# Shaping a minibinder against a DUF4174 protein

Target, a DUF4174 domain-containing protein from Cyclobacteriaceae: MMILSLGIHEKPKQLEDFRWKNRLVLIFQNGSETNHVYSDSLMMEMKERKVLYFLIDKELKSNAEVNFSNTYLKDLKSRYQIGEESSSWILMGLDGGIKMRGEGDLNWNLIFKTIDSMPMRQSEIKSTK

Starting binder, 93 residues: DKDKKKYLKAMHNSLKDLRKKYKKIVKNSKSSKEVAKKIKKDEMLFLQFAQVLVDRDRVFELLEELDIDPKEKKETKELLIEMIKPFIEILKN

Predicted structure:
Amino acid sequence: MMILSLGIHEKPKQLEDFRWKNRLVLIFQNGSETNHVYSDSLMMEMKERKVLYFLIDKELKSNAEVNFSNTYLKDLKSRYQIGEESSSWILMGLDGGIKMRGEGDLNWNLIFKTIDSMPMRQSEIKSTK
Amino acid sequence: DKDKKKYLKAMHNSLKDLRKKYKKIVKNSKSSKEVAKKIKKDEMLFLQFAQVLVDRDRVFELLEELDIDPKEKKETKELLIEMIKPFIEILKN
Repeated sequence: MMILSLGIHEKPKQLEDFRWKNRLVLIFQNGSETNHVYSDSLMMEMKERKVLYFLIDKELKSNAEVNFSNTYLKDLKSRYQIGEESSSWILMGLDGGIKMRGEGDLNWNLIFKTIDSMPMRQSEIKSTK
Repeated sequence: DKDKKKYLKAMHNSLKDLRKKYKKIVKNSKSSKEVAKKIKKDEMLFLQFAQVLVDRDRVFELLEELDIDPKEKKETKELLIEMIKPFIEILKN
């Protein structure tokens, strides 16, 4: 009820803090990873669909500022990572449910097309306000 | 909480719209095979129906949390069941 503007309600500590607010893309990579630089247009498409990505490797890369502990990150890998030899990824919906998952390179166009087919996304598209 | 309530209301409205689209297709079709052909021609429409069917157990759970007319809940569940047959026809082709 109180709207605290002074930064007292702090950075999310877990994925569940985004429930009902954002769609999540978890990306798990092993070792020799390149610095993936996402283009401005890709970042805009994520923003339009309320997508937060979490690239989880030796360190966390994300378009969100979070307070995830190292213990929590290891827990995420244990729960969600498929195969330790290759990259893997998960799309989670607004409801926290896994909507897609796979191994290998992530196809962002497929991710966005899948999101756009979801009931809530259809409602968002109709609502421009 | 407020975010969840907003999600549930939006989901319900989206399912109502999808139900109307499906009923219109059924009304203008003579068989489930013809329904399947019409859905298959529109990729985004096909994906919308497919997503609801794939996620149907989750949809049922969320519908039970909505404070809406029991008749509307029943109609949405019946839609999901009715859609199974046309999707089997799509898979045959």

The binder's helix 1 faces the target's Trp20, Pro119, Met120 and Lys126. Helix 3 runs past the target's Lys113 and Ser117 toward Asp95 and Lys99. All structures and binding effects here are computed estimates, untested by experiment.

Each variant is made from and compared with the reference, the best design so far. Changed residues belong to the binder, and their contact partners to the target.

## The tip of helix 1

Lys4 rests against target Trp20. What does K4R do?

Prediction: The variant is more likely to bind, by the model, and becomes the reference. Arg4 keeps the contact, and its flat guanidinium group may suit the aromatic ring. Contacts also change elsewhere, with binder Tyr7 gaining a hydrogen bond to target Lys99, so the benefit could be indirect.

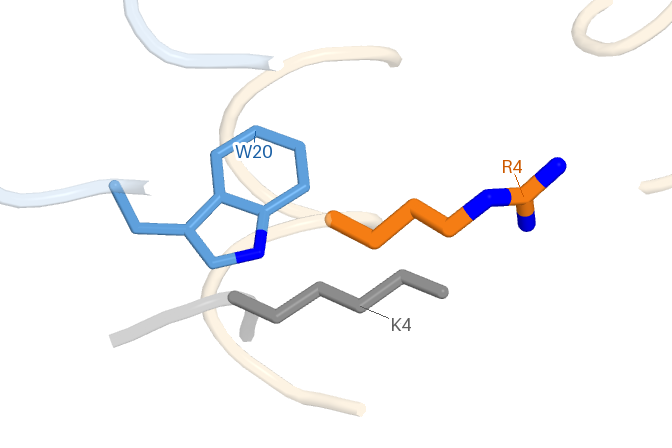
K4R beside target Trp20, with the old side chain gray, the new one orange and target residues blue. Here and below, any dashes link polar atoms that lie close in one sampled model; the text goes by what most predictions agree on, which may be fewer bonds.

Asp3 also lies against Trp20. How does D3E compare?

Prediction: Expected binding is about the same, and the reference stays. Glu3 keeps the charge and the contact, and its extra length apparently adds little.

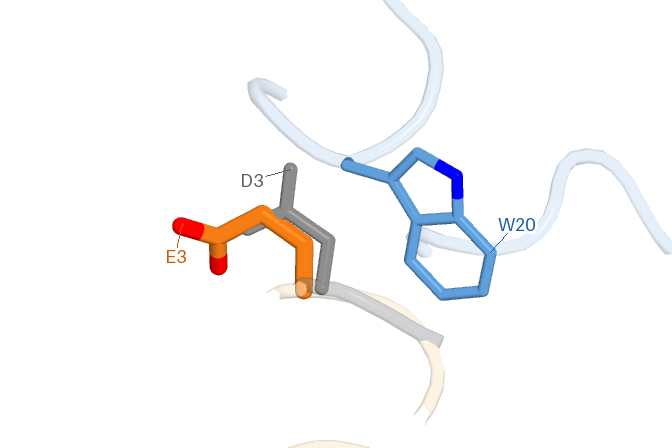
D3E beside target Trp20.

## The facing sides of helices 1 and 3

Asp3 touches Trp20, while Tyr7 meets Trp20, Asp95, Lys99 and Met120. Gln48 rests on Ser117, and Gln51 touches Met118 and hydrogen-bonds to the Lys99 backbone. What follows from D3S/Y7L/Q48A/Q51R?

Prediction: The variant badly underperforms in silico, and the model cannot place it reliably. Removing an aromatic ring and both amides may strip too much from the interface, but no single change can be blamed.

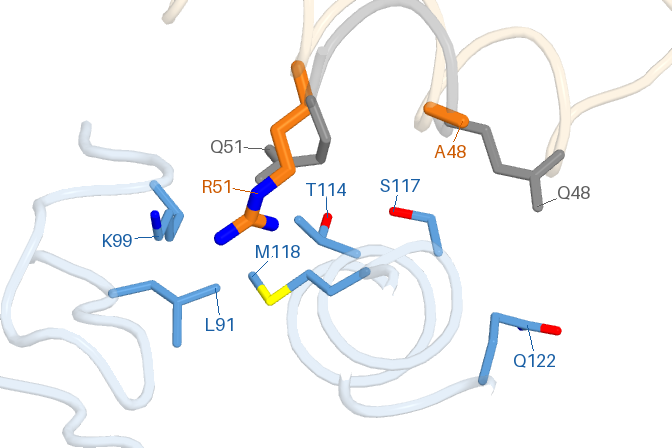
Q51R and Q48A laid onto the reference pose, near target Lys99, Ser117, Met118 and Gln122.

Little Ser14 sits against target Pro119. What is the effect of S14F?

Prediction: The change is predicted to diminish binding and is dropped. Phe14 reaches both Pro119 and Gln122, but binder Arg4 loses Trp20, and Tyr7 loses Asp95 and its bond to Lys99. With these neighbors, the ring may gain local contact at the expense of the helix's tip.

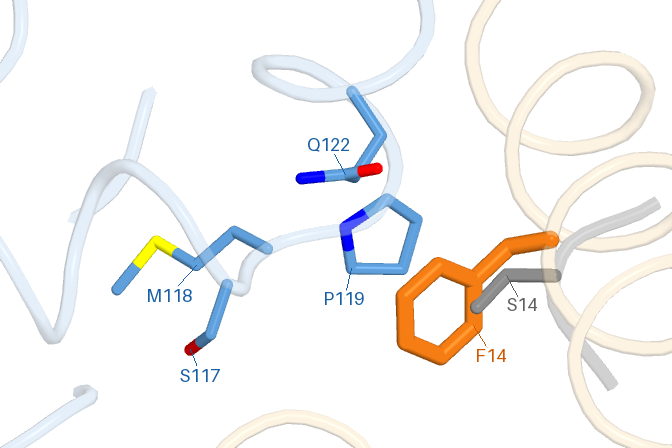
S14F near target Pro119 and Gln122.

Leu47 packs against target Lys113. How does L47Y fare?

Prediction: This variant is expected to be a weaker binder. Tyr47 keeps Lys113 and adds Leu110, yet a flat, polar-tipped ring probably fits here less well than compact leucine.

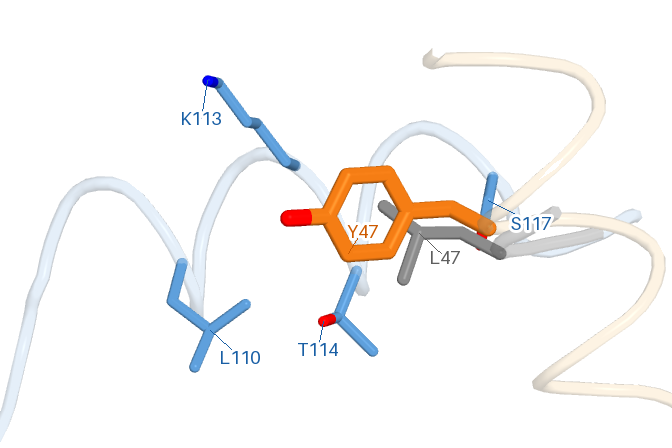
L47Y among target Leu110, Lys113, Thr114 and Ser117.

And L47M, at the same contact with Lys113?

Prediction: The modelled interface deteriorates sharply, so leucine stays. Met47 still touches Lys113, while helix 1 trades several contacts, losing the bond from binder Tyr7 to target Lys99. Both substitutions suggest that leucine's branched shape matters, although the contacts do not explain the size of this drop.

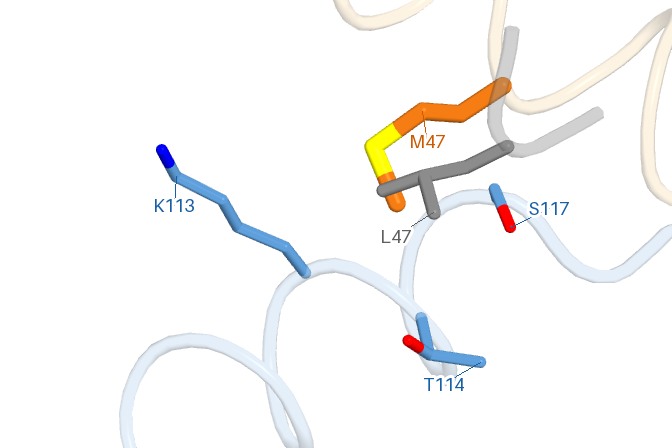
L47M near target Lys113, Thr114 and Ser117.

## Around target Asp95 and Lys99

Arg58 packs against Asp95 and forms a salt bridge with it. What happens with R58Y?

Prediction: The variant outperforms in silico and becomes the reference. Tyr58 packs on Asp95 and hydrogen-bonds to it, although binder Arg4 loses touch with Trp20. A ring with a hydroxyl can evidently stand in for the charge pair, but the contacts leave its advantage unexplained.

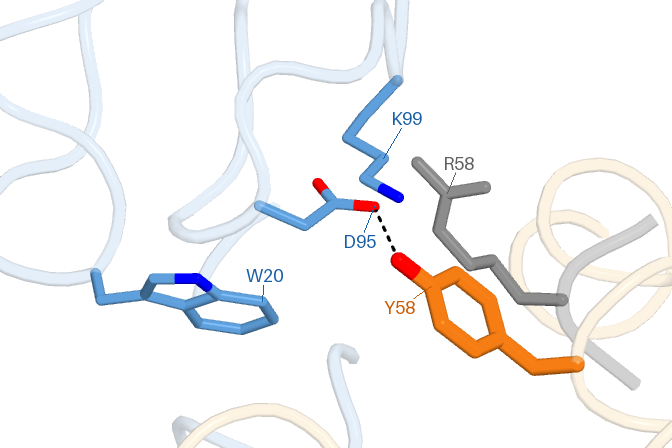
R58Y near target Trp20, Asp95 and Lys99.

Tyr7 touches Trp20, Asp95 and Met120 and hydrogen-bonds to Lys99. What does Y7F do?

Prediction: By the model, this variant is far less likely to bind. Phe7 keeps the packing but cannot make the hydrogen bond. The hydroxyl probably suits this spot, where charged groups border a nonpolar surface.

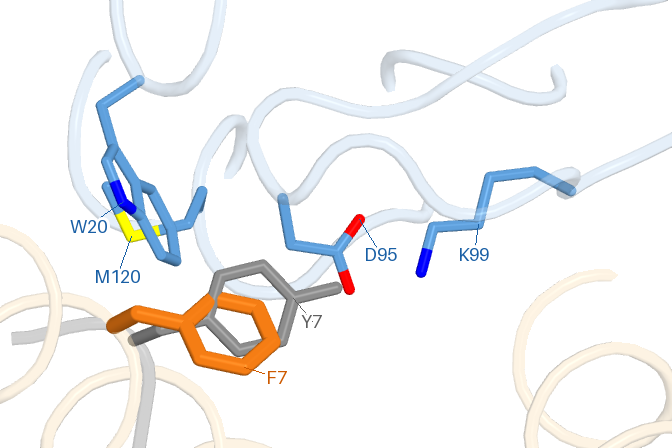
Y7F among target Trp20, Asp95, Lys99 and Met120.

## Along the target from Ser117 to Lys126

Met11 and Ser14 touch Pro119, Arg4 sits near the like-charged Arg19, and Asn13 has no lasting partner. How does R4K/M11F/N13K/S14F compare?

Prediction: Together the changes are predicted to boost binding, and all are carried forward. Both phenylalanines meet Pro119, and Phe14 also reaches Gln122. Lys4 only grazes Arg19 and Trp20, while Lys13 lies near the like-charged Lys126, which regains a salt bridge with binder Asp17.

Aromatic rings often pack well on proline, but S14F alone was unfavorable, so the gain seems to depend on its companions. Binder Tyr7 also loses its bond to Lys99, showing that this particular bond is dispensable here.

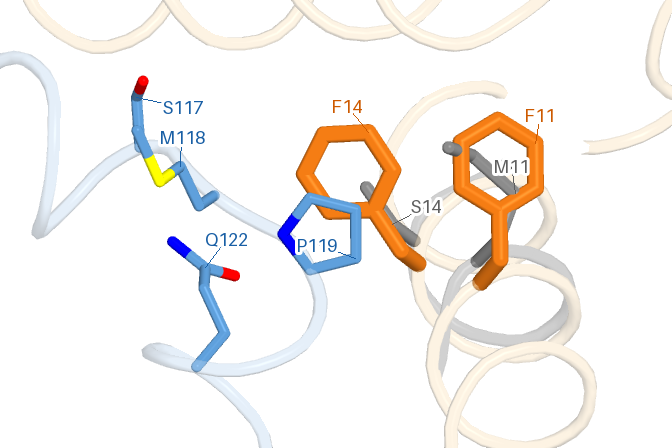
S14F and M11F near target Pro119 and Gln122.

Gln48 rests on target Ser117. What comes of Q48L?

Prediction: A much weaker binder is expected, with no dependable placement on the target. The polar surface around Ser117 may need an amide opposite it.

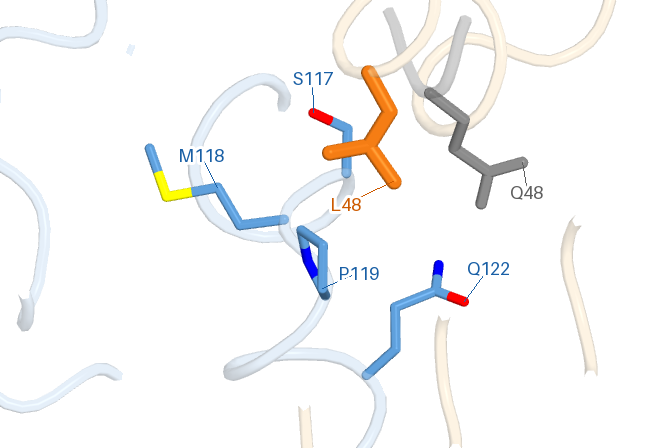
Q48L laid onto the reference pose, near target Ser117 and Gln122.

Asp17 forms a salt bridge with target Lys126. Does D17E make a difference?

Prediction: Modelled binding is essentially unchanged, and Asp17 stays. Glu17 makes the same bridge, probably because flexible lysine accommodates either length.

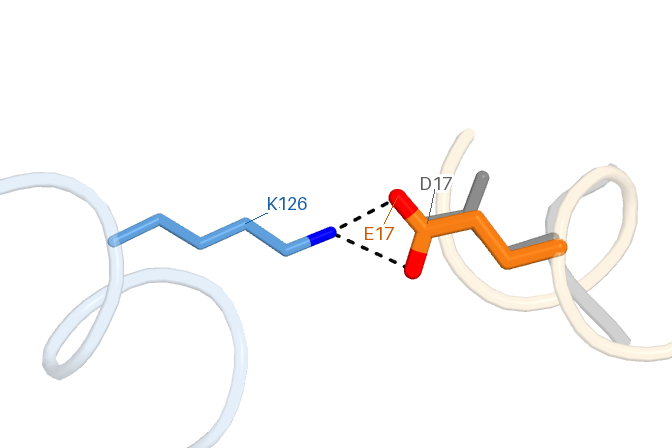
D17E beside target Lys126.

Gln51 lies against Ser117 and Met118. How does Q51L fare?

Prediction: The change is predicted to diminish binding severely, and no trustworthy pose emerges. Leucine may cover polar groups around Ser117 without offering them hydrogen bonds.

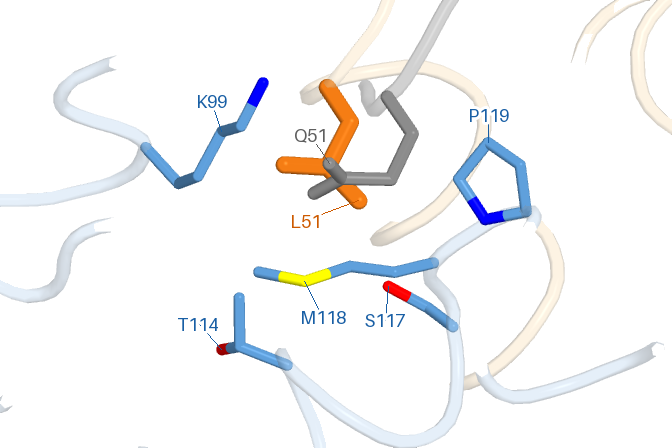
Q51L near target Lys99, Ser117, Met118 and Pro119.

Asp3 touches Trp20, and Tyr7 touches Trp20 and Met120. Phe11 and Phe14 meet Pro119, the latter also Gln122. What does D3G/Y7T/F11Y/F14Y do?

Prediction: The modelled interface deteriorates greatly. Both new tyrosines keep the packing, and Tyr14 adds a hydrogen bond to the Ser117 backbone, but Gly3 and Thr7 hardly reach their partners. Lost coverage of Trp20 and Met120 is a plausible cause, though this variant does not isolate it.

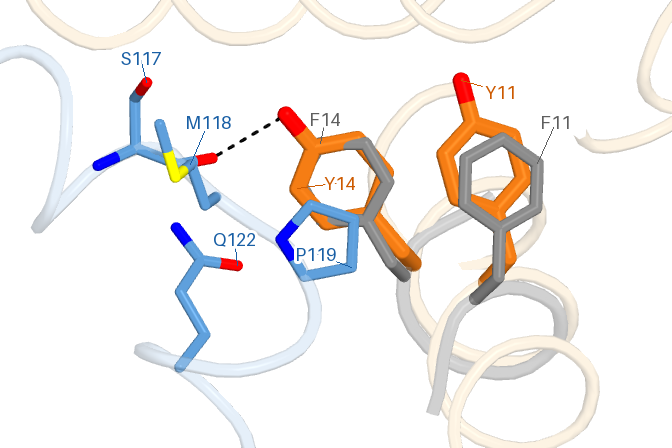
F14Y and F11Y near target Ser117, Pro119 and Gln122.

Gln51 touches Ser117 and Met118, and Tyr58 packs on Asp95 and now hydrogen-bonds to Arg19. Glu34 and Leu66 have no regular target contact. What about E34D/Q51N/Y58R/L66N?

Prediction: The variant performs on a par with the reference in silico and is not kept. Asn51 hydrogen-bonds to Ser117, including its backbone, and touches Pro119. Arg58 restores the salt bridge to Asp95 and bonds to its backbone, while Asp34 and Asn66 stay out of contact. The contrast with Q51L suggests that an amide matters more than length at position 51.

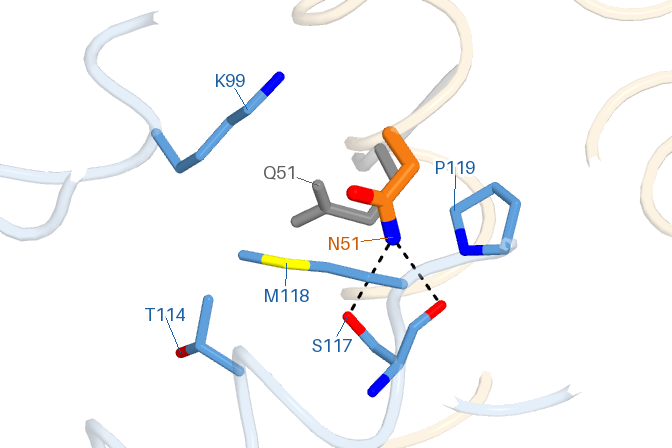
Q51N near target Ser117, Met118 and Pro119.

## The flanks of the interface

Tyr58 bonds to Arg19 and rests on Asp95. What does Y58R do alone?

Prediction: The variant is about as likely to bind, by the model, and Tyr58 stays. Arg58 trades the Arg19 bond for a salt bridge and a backbone hydrogen bond with Asp95. Tyrosine's earlier advantage therefore seems to depend on the rest of the design.

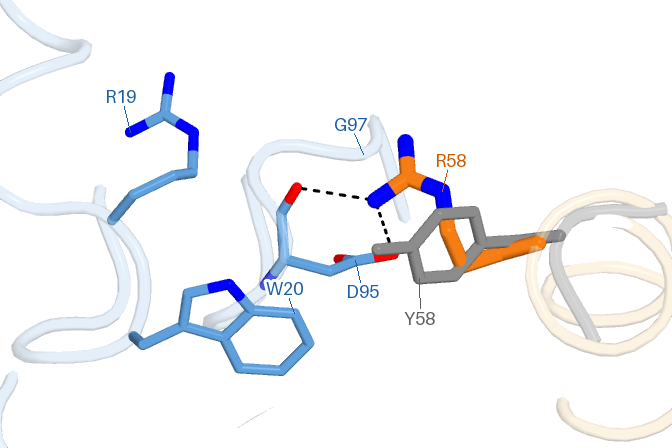
Y58R near target Arg19, Trp20 and Asp95.

Met44 packs on Lys113, Asp116 and Ser117, and Leu47 on Lys113. Lys23 and Pro86 make no consistent target contact. How does K23F/M44E/L47D/P86Y compare?

Prediction: This variant underperforms drastically in silico and has no credible bound pose. Acids might pair with Lys113, but they replace nonpolar packing and could repel Asp116. The other two changes might also disturb the binder's fold.

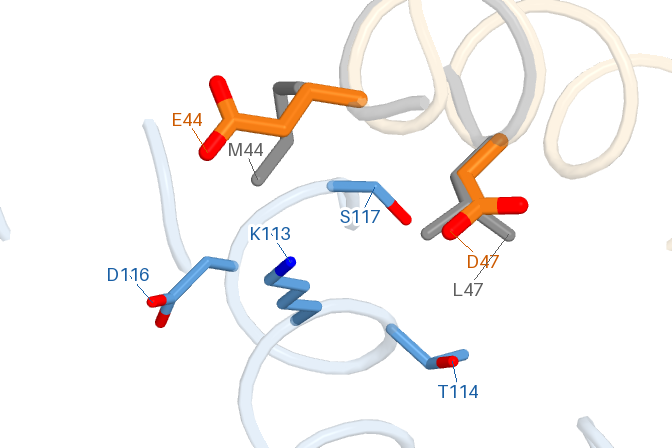
M44E and L47D laid onto the reference pose, near target Lys113, Asp116 and Ser117.

Phe11 lies on target Pro119. What is the effect of F11Y alone?

Prediction: Expected binding holds level, and Phe11 is retained. Tyr11 makes the same contact, so the ring appears to matter more than the hydroxyl.

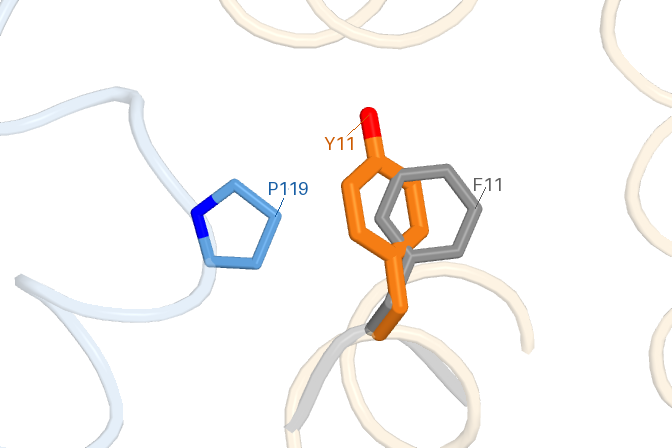
F11Y beside target Pro119.

Asp3 rests against target Trp20. What follows from D3I?

Prediction: The variant is less likely to bind, by the model, and is set aside. Ile3 still touches Trp20, but the binder shifts. Its Tyr7 gains contacts with Leu94 and Asp95, while Asp17 loses Lys126 and Met44 loses Lys113. A nonpolar residue here may favor a pose that costs contacts farther along.

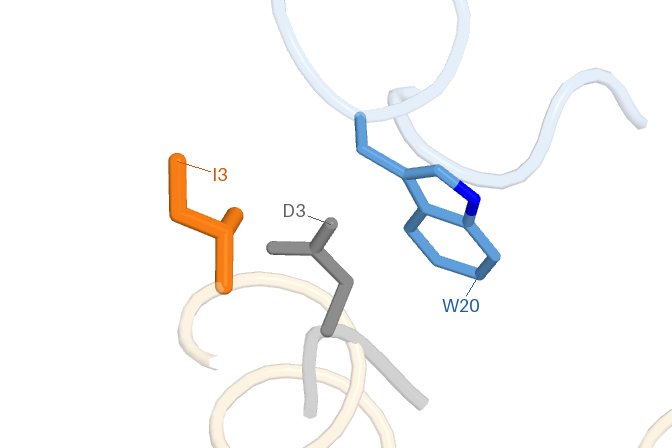
D3I beside target Trp20.

## What this target wants

The best design overall differs from the start by M11F/N13K/S14F/R58Y. It is expected to be a much stronger binder, and its interface is modelled with confidence.

Final binder: DKDKKKYLKAFHKFLKDLRKKYKKIVKNSKSSKEVAKKIKKDEMLFLQFAQVLVDRDYVFELLEELDIDPKEKKETKELLIEMIKPFIEILKN

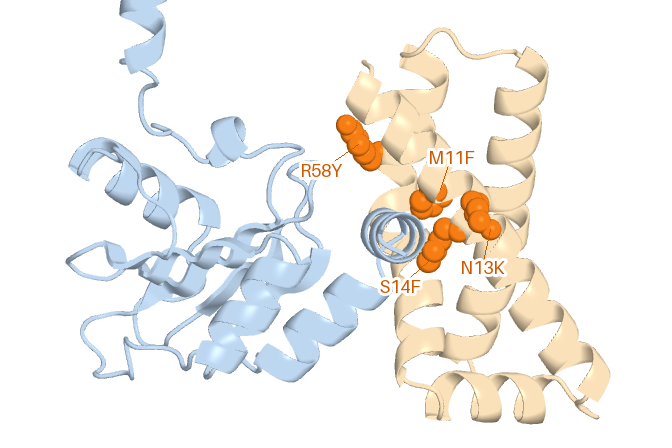
The final complex, with the target pale blue, the binder pale orange and side chains that differ from the start as orange spheres.

On binder helix 1, the predictions favor tyrosine at 7, hydroxyl included, against target Trp20 and Met120. Aromatic rings at 11 and 14 suit Pro119, though Phe14 is favored only in combination. Either acid serves at 3, beside Trp20, and at 17, opposite Lys126.

On helix 3, they favor leucine at 47 against target Lys113, with Met44 retained alongside. The surface around Ser117 calls for amides: glutamine at 48, and glutamine or probably asparagine at 51. Near Asp95, position 58 accepts tyrosine or arginine in the final setting.

The predictions argue against leucine at 48 or 51, replacing Tyr7 or Leu47, isoleucine at 3, and the combination that puts acids at 44 and 47. Extra local contacts do not ensure better predicted binding, especially when they cost contacts elsewhere.